Client: The target is the putative monovalent cation/H+ antiporter subunit E from Corynebacterium.

Target sequence: MNTLIYIPWLIKEIVVSAVTLAFSALRPHTGFDPVVVAYPLRVRSQWQIFWFSTSITVTPGTLSLGLRAPKREGDPTILLVQAVHGADPREVVDGLADMEARLAPAVRGQELQLAEDYYRRVS

Starting minibinder: MKKEKEIKKALLLLILIQMKKVLFTASIVIIVIFRASGGGEDPDEVPEEGLKELNEHDRETARLINKTIKELKKLRKNA

This is the structural model for those sequences.
Amino acid sequence: MNTLIYIPWLIKEIVVSAVTLAFSALRPHTGFDPVVVAYPLRVRSQWQIFWFSTSITVTPGTLSLGLRAPKREGDPTILLVQAVHGADPREVVDGLADMEARLAPAVRGQELQLAEDYYRRVS
Amino acid sequence: MKKEKEIKKALLLLILIQMKKVLFTASIVIIVIFRASGGGEDPDEVPEEGLKELNEHDRETARLINKTIKELKKLRKNA
């Protein structure tokens, strides 16, 4: 199983994110540009969605806000994620996609069904 | 009243919010694991219910974080 690889990687991501947040807090311009992304899930299992969402929330600077059910068959379930460092929303999406693939390696070959209007700034 | 002190207070609050969300998430994970181990109901329903509780709490946390970031930006801009 990938648990032995995923957990150490996640701990590393948590530490890196915490350090990044602390340094942002010390700078004169904090770099906080909060964004909410509508992340199109590739994982399908309720357990995988649960582990992905908790991994996001334990990572400093990100929060799992809720699920949006697919409107029609074939559409992905959407996970709403807030990131406090959202200057580049595509980087936020790419980071989430990397985390999802590390949690569930089988999804690596799947294209993200990212909507054109996939993010909204929190002003 | 010192503006620098209010900025440091807002930054400390952001850090404390992150710590609180981590602790709450850990408690949800523990409860979900315990319920799934304890018995015999639909195993997919337990994590689904746990996720609903996590997301509800996180939406409240997001509102507090966003308010605090907005106040921080005002303090640094209006100085």

Structures and outcomes here are computed, not measured, with each change judged by how a model rates the predicted interface.

The first candidate is Lys52Ser, in the binder's second helix. How does it fare?

Consultant: It is predicted to destabilize the complex severely. Lys52 has no lasting contact with the target, yet with serine the binder cannot be placed with confidence. Serine's lower helix propensity may matter, but the contacts offer no explanation. The starting design remains the incumbent.

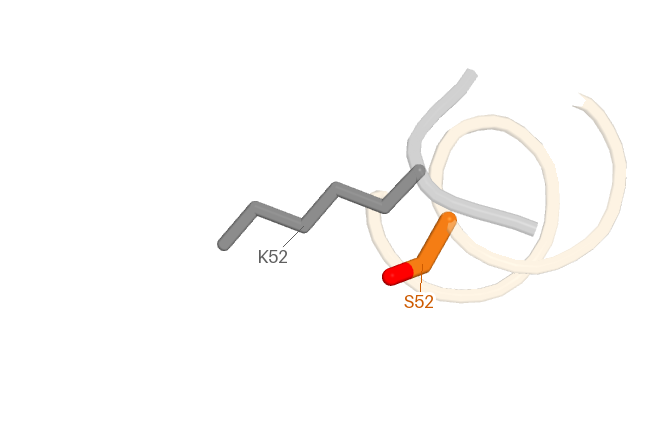
Lys52Ser, with the old side chain gray and the new one orange; target residues, blue in the close-ups, are too distant to appear here. In every panel, a dashed line is a polar contact in that particular model; some don't hold up in repeat predictions, and the text doesn't count them.

Client: What about Asp44His + Asn55Gln + Arg59Met, all in the second helix?

Consultant: Computed binding goes down. Gln55 keeps contact with target Gly66 but loses asparagine's hydrogen bond to target Ser64. Met59 still lies against target Leu65, but cannot donate arginine's hydrogen bond to its backbone, and His44 only grazes target Gln46. Weaker pairing with the target's strand is a plausible cause, though no replacement is isolated.

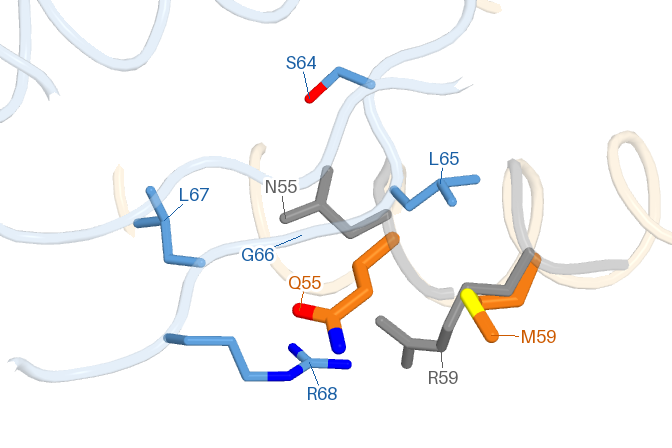
Asn55Gln and Arg59Met beside target Ser64, Leu65 and Gly66.

Client: And Asp58Asn, midway along that helix?

Consultant: This scores above the incumbent and takes its place. Like aspartate, asparagine hydrogen-bonds to target Thr57 and the backbone of target Ser64, and rests against target Leu63. With those contacts preserved, the likely advantage is neutrality: an amide costs less to shield from water than a carboxylate, and can donate hydrogen bonds as well as accept them.

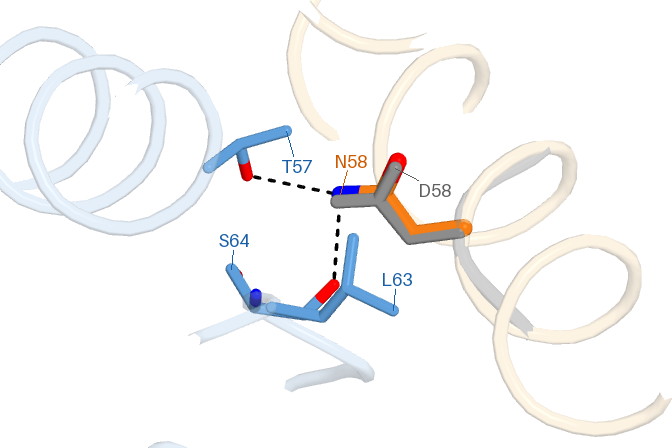
Asp58Asn with target Thr57, Leu63 and Ser64.

Client: With Asn58 carried forward, what does Ala36Tyr + Pro43Val + Leu51Phe do?

Consultant: The combination is predicted to be harmful. Tyr36, in the first helix, still meets target Trp47, and Val43, in the loop, keeps the backbone hydrogen bond to it. Leu51 touches target Ile49 and Leu67, while phenylalanine also reaches target Phe50, Ser53, Gly66 and Leu79. A wider reach need not mean a better fit, although any of the replacements could be responsible.

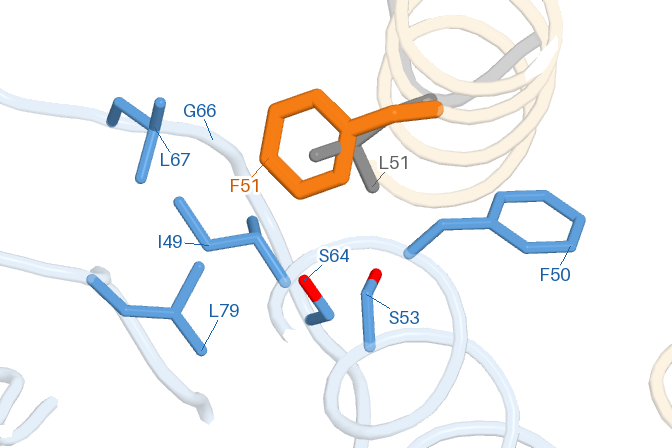
Leu51Phe among target Ile49, Phe50, Ser53 and Leu67.

Client: How does Leu13Glu + Pro47Ala + Leu54Asn compare?

Consultant: It is predicted to be harmless, with no gain, so the incumbent stays. Binder position 13 is out of contact either way. Ala47 retains target Trp47 and Phe50 but lets go of target Gln46, and Asn54 merely brushes target Thr54, where leucine sits snugly. These positions seem to tolerate smaller side chains, at least together.

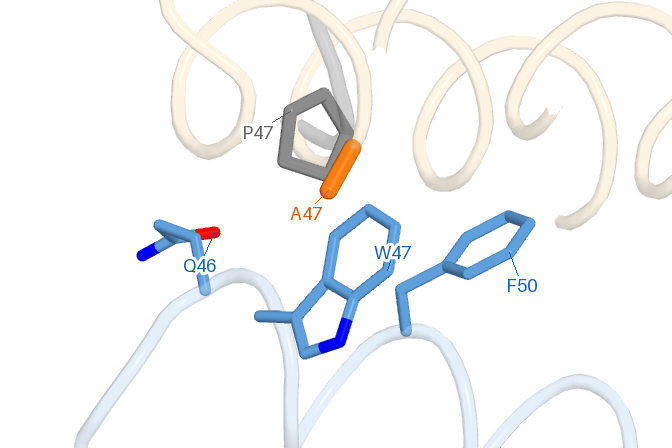
Pro47Ala beside target Gln46, Trp47 and Phe50.

Client: Next is Leu11Glu + Ala62Leu + Ile65Val, spanning both helices.

Consultant: Computed binding falls sharply. Glu11 puts a charge against target Ala25, previously met by a nonpolar leucine. Leu62 presses on target Leu65 and Gln82, which alanine only skims, while Val65 remains marginal. Binder Lys73 also loses its hydrogen bond to the backbone of target Phe32. The new charge or crowding at 62 could each contribute.

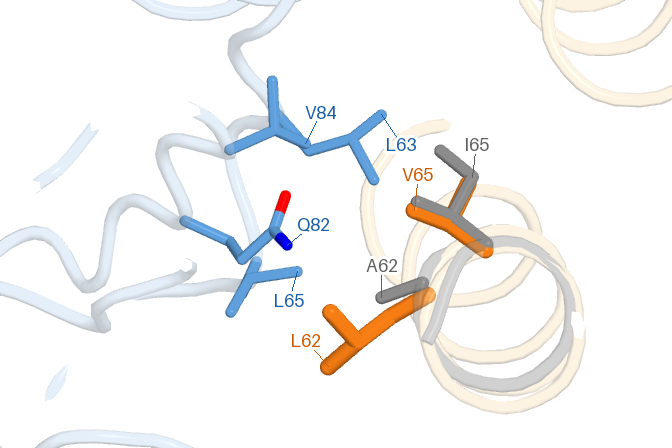
Ala62Leu and Ile65Val near target Leu63, Leu65, Gln82 and Val84.

Client: What does Leu11Lys do alone?

Consultant: It is inferior by the score. Lysine keeps the contact with target Ala25 and adds a hydrogen bond to its backbone, but binder Arg76 loses its own bond to that backbone. Together with the glutamate candidate, this suggests that a charge of either sign suits this spot less well than leucine.

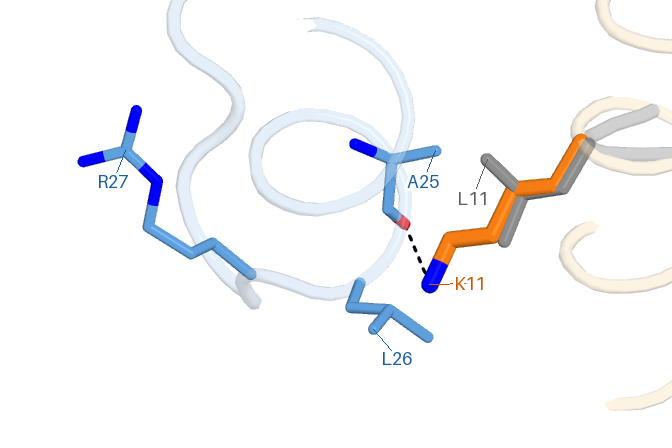
Leu11Lys beside target Ala25, Leu26 and Arg27.

Client: And Leu54Tyr + Ala62Val + Arg76Leu, along the second helix?

Consultant: That scores far below the incumbent. Tyr54 gains hydrogen bonds to target Ser53, Thr54 and Thr57, and Val62 settles against target Leu63 and Leu65. However, Leu76 gives up arginine's bonds to the backbone of target Ala25 and Arg27, and binder Ile28 and Pro47 both lose target Phe50. The bulky tyrosine may be shifting the helices, though its effect is not isolated.

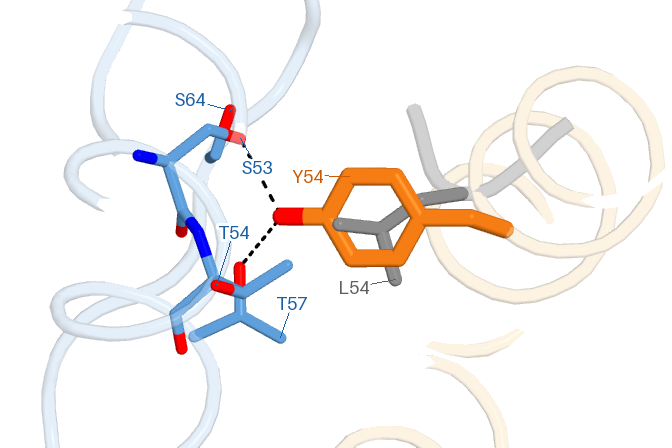
Leu54Tyr with target Ser53, Thr54, Thr57 and Ser64.

Client: What happens with Asn55Leu?

Consultant: Computed binding is about level, and the incumbent is retained. Asparagine's hydrogen bond to target Ser64 disappears, while leucine lies along the target strand from Ser64 to Leu67. Nonpolar contact appears to compensate for the lost bond.

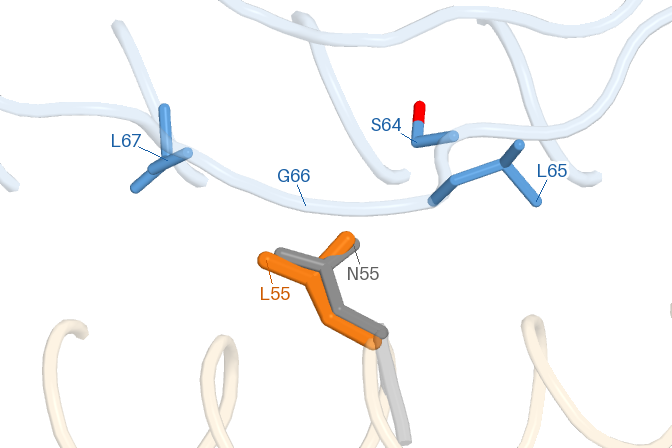
Asn55Leu along target Ser64, Leu65, Gly66 and Leu67.

Client: How about Ala36Leu + Lys73Leu + Arg76Ala?

Consultant: These are predicted to destabilize the complex. Leu36 still meets target Trp47, though binder Ile33 loses target Trp51. Near the binder's C-terminus, Leu73 cannot make lysine's hydrogen bond to the backbone of target Phe32, and Ala76 falls out of contact. Releasing the target's loop at both positions may be costly, but the change at 36 could matter too.

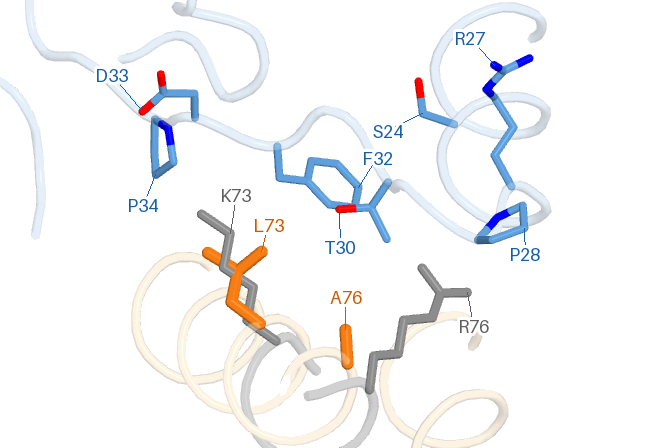
Arg76Ala and Lys73Leu near target Arg27, Pro28, Thr30 and Phe32.

Client: And Arg76Met by itself?

Consultant: It scores on a par with the incumbent and is not adopted. Methionine forfeits the hydrogen bonds to the backbone of target Ala25 and Arg27, but rests against target Pro28 and Thr30. Those bonds therefore look dispensable, perhaps provided the side chain is long enough to engage the loop, which leucine hardly does and alanine does not.

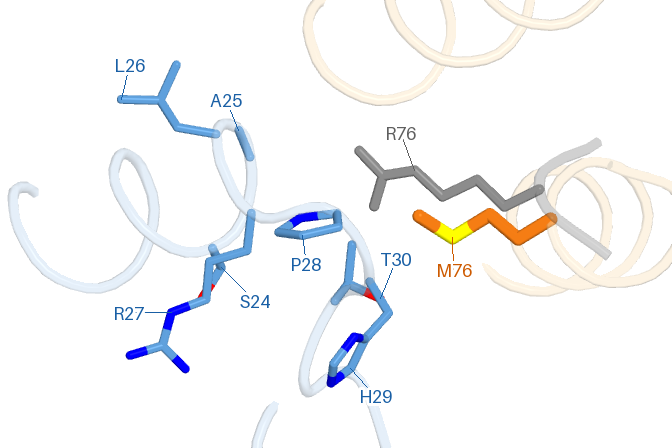
Arg76Met beside target Ala25, Arg27, Pro28 and Thr30.

Client: What is the prediction for Leu11Phe + Lys21Arg + Leu72Ile?

Consultant: Computed binding drops. Arg21, in the first helix, reproduces lysine's hydrogen bonds to the backbone of target Thr57, Thr59 and Thr62, but binder Gln18 loses its bond to the backbone of target Gly61. Phe11 spreads from target Ala25 to Ser24, Thr30 and Phe32, while Ile72 loosens leucine's contact with the last two. The larger side chains may disturb their neighbors, but the blame cannot be assigned.

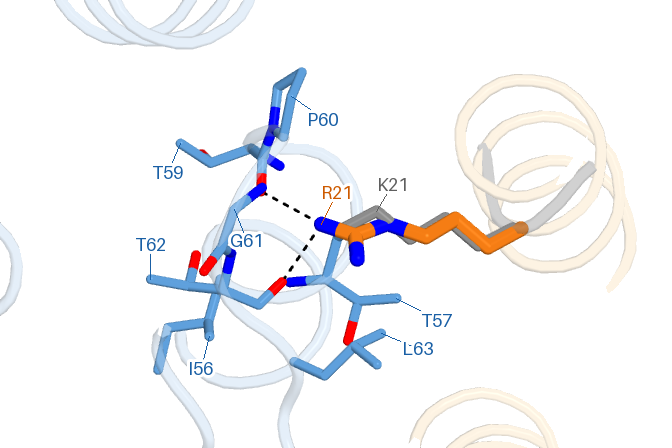
Lys21Arg with target Thr57, Thr59, Gly61, Thr62 and Leu63.

Client: Then comes Pro43Leu + Pro47Phe + Ala62Gln.

Consultant: The set is predicted to be neutral, so it is not carried forward. Leu43 loses the backbone hydrogen bond to target Trp47, Phe47 keeps proline's partners, and Gln62 adds a hydrogen bond to target Gln82. Gains and losses may cancel. The result also argues against size alone being a problem at binder position 62.

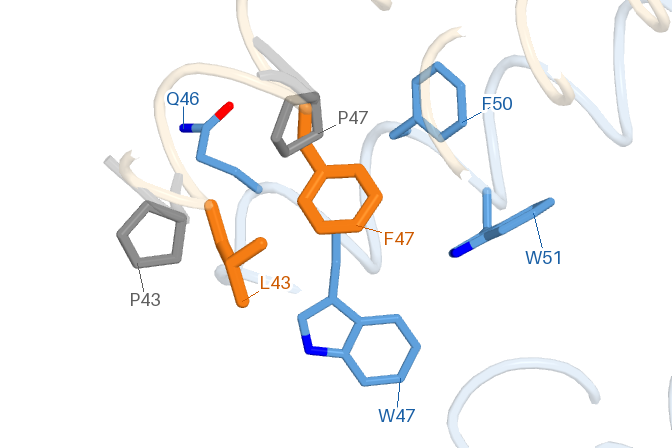
Pro47Phe and Pro43Leu near target Gln46, Trp47, Phe50 and Trp51.

Client: What of Asn55Leu + Leu72Ile + Asn78Gln?

Consultant: This candidate is superior by the score and becomes the incumbent. Leu55 again trades the hydrogen bond to target Ser64 for broad contact along the strand. Ile72 only skims target Phe32, which binder Leu11 now reaches, and position 78 stays clear of the target. Since Asn55Leu alone is neutral, the gain seems to need at least one of the other replacements, but the contacts do not settle which.

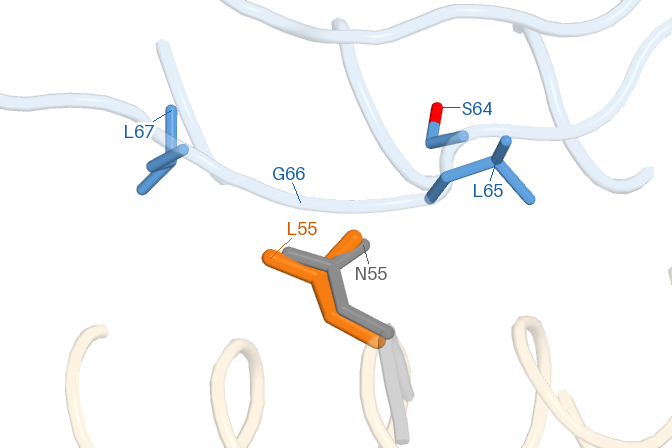
Asn55Leu against the target strand from Ser64 to Leu67.

Client: On that new background, how does Gln18Leu + Leu51Ile + Lys73Thr do?

Consultant: It scores below the incumbent. Leu18 keeps contact with target Leu21 but cannot hydrogen-bond to the backbone of target Gly61, and the shorter Thr73 loses the bond to the backbone of target Phe32. Ile51 touches target Ile49 and Phe50 just as leucine does, so the missing polar contacts are the more visible suspects.

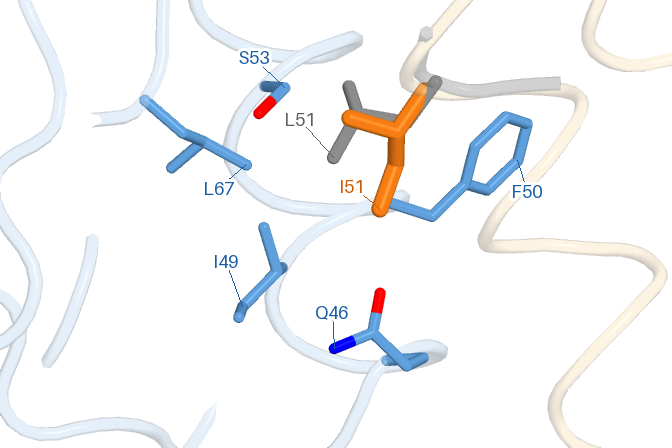
Leu51Ile near target Ile49, Phe50, Ser53 and Leu67.

Client: And Asp44Asn, at the start of the second helix?

Consultant: Computed binding is essentially unchanged, and Asp44 stays. Aspartate rests against target Gln46, whereas asparagine just brushes it and target Trp47. Removing a charge brings no benefit here, unlike at 58, probably because this position lies at the rim of the interface.

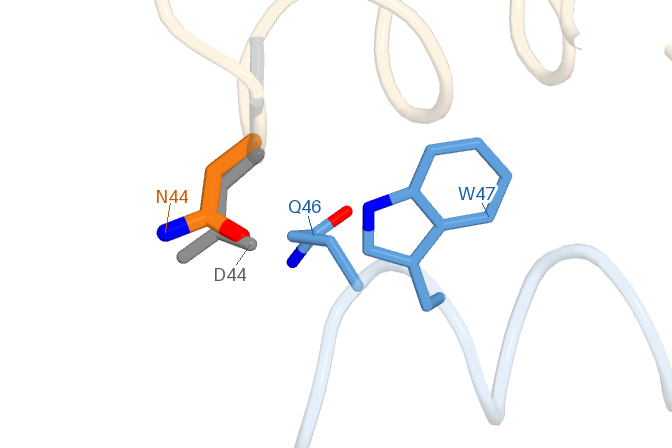
Asp44Asn beside target Gln46 and Trp47.

Client: What does Leu51Tyr do?

Consultant: It is predicted to destabilize the complex greatly. Tyrosine gains a hydrogen bond to target Ser53 and contact with target Leu67, but leaves target Ile49, while binder Asp44, Pro47 and Glu48 all lose target Gln46. The ring seems to displace the start of the second helix. Phenylalanine and isoleucine here also belong to inferior candidates, consistent with leucine's shape fitting best.

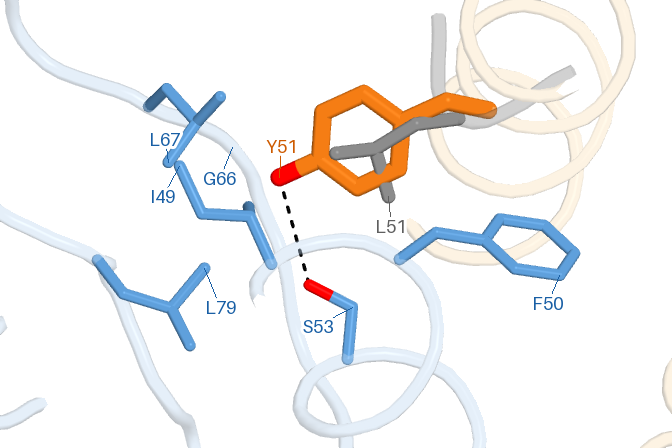
Leu51Tyr among target Ile49, Phe50, Ser53 and Leu67.

Client: Which design is best overall?

Consultant: The one carrying Asn55Leu + Asp58Asn + Leu72Ile + Asn78Gln. It scores above the starting design, and its interface is predicted with confidence.

Final sequence: MKKEKEIKKALLLLILIQMKKVLFTASIVIIVIFRASGGGEDPDEVPEEGLKELLEHNRETARLINKTIKEIKKLRKQA

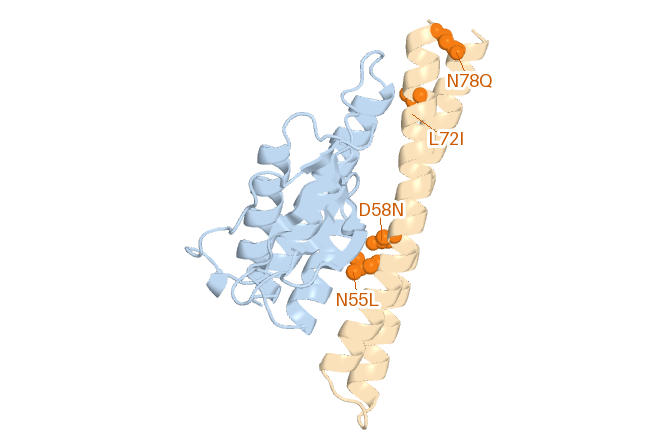
The final complex, with the target pale blue, the binder pale orange and the side chains that differ from the start as orange spheres.

Client: What does this target want from a binder?

Consultant: The predictions favor a largely nonpolar face with well-placed hydrogen bonds. Binder Val22, Thr25, Ile28, Val29, Val32 and Ile33 cover the target helix bearing Trp47, Phe50, Trp51, Thr54 and Val58, although no candidate varies them. Leucine is preferred at binder position 11, against target Ala25 and Phe32, and at 51, against target Ile49 and Phe50. At 55, either leucine or asparagine suits the target's strand.

The clearest gain is a neutral amide at binder position 58, bonding to target Thr57 and Ser64. Binder Gln18, Lys21, Arg59 and Lys73 bond to the target's backbone and look worth keeping, though they are only ever replaced in combinations. Positions 44, 47 and 76 are more forgiving.

The predictions disfavor a charge at binder position 11, an aromatic ring at 51 and possibly 54, and serine at 52, even though that position lies outside the contacts. Above all, they favor side chains that fit without disturbing their neighbors over those that simply touch more of the target.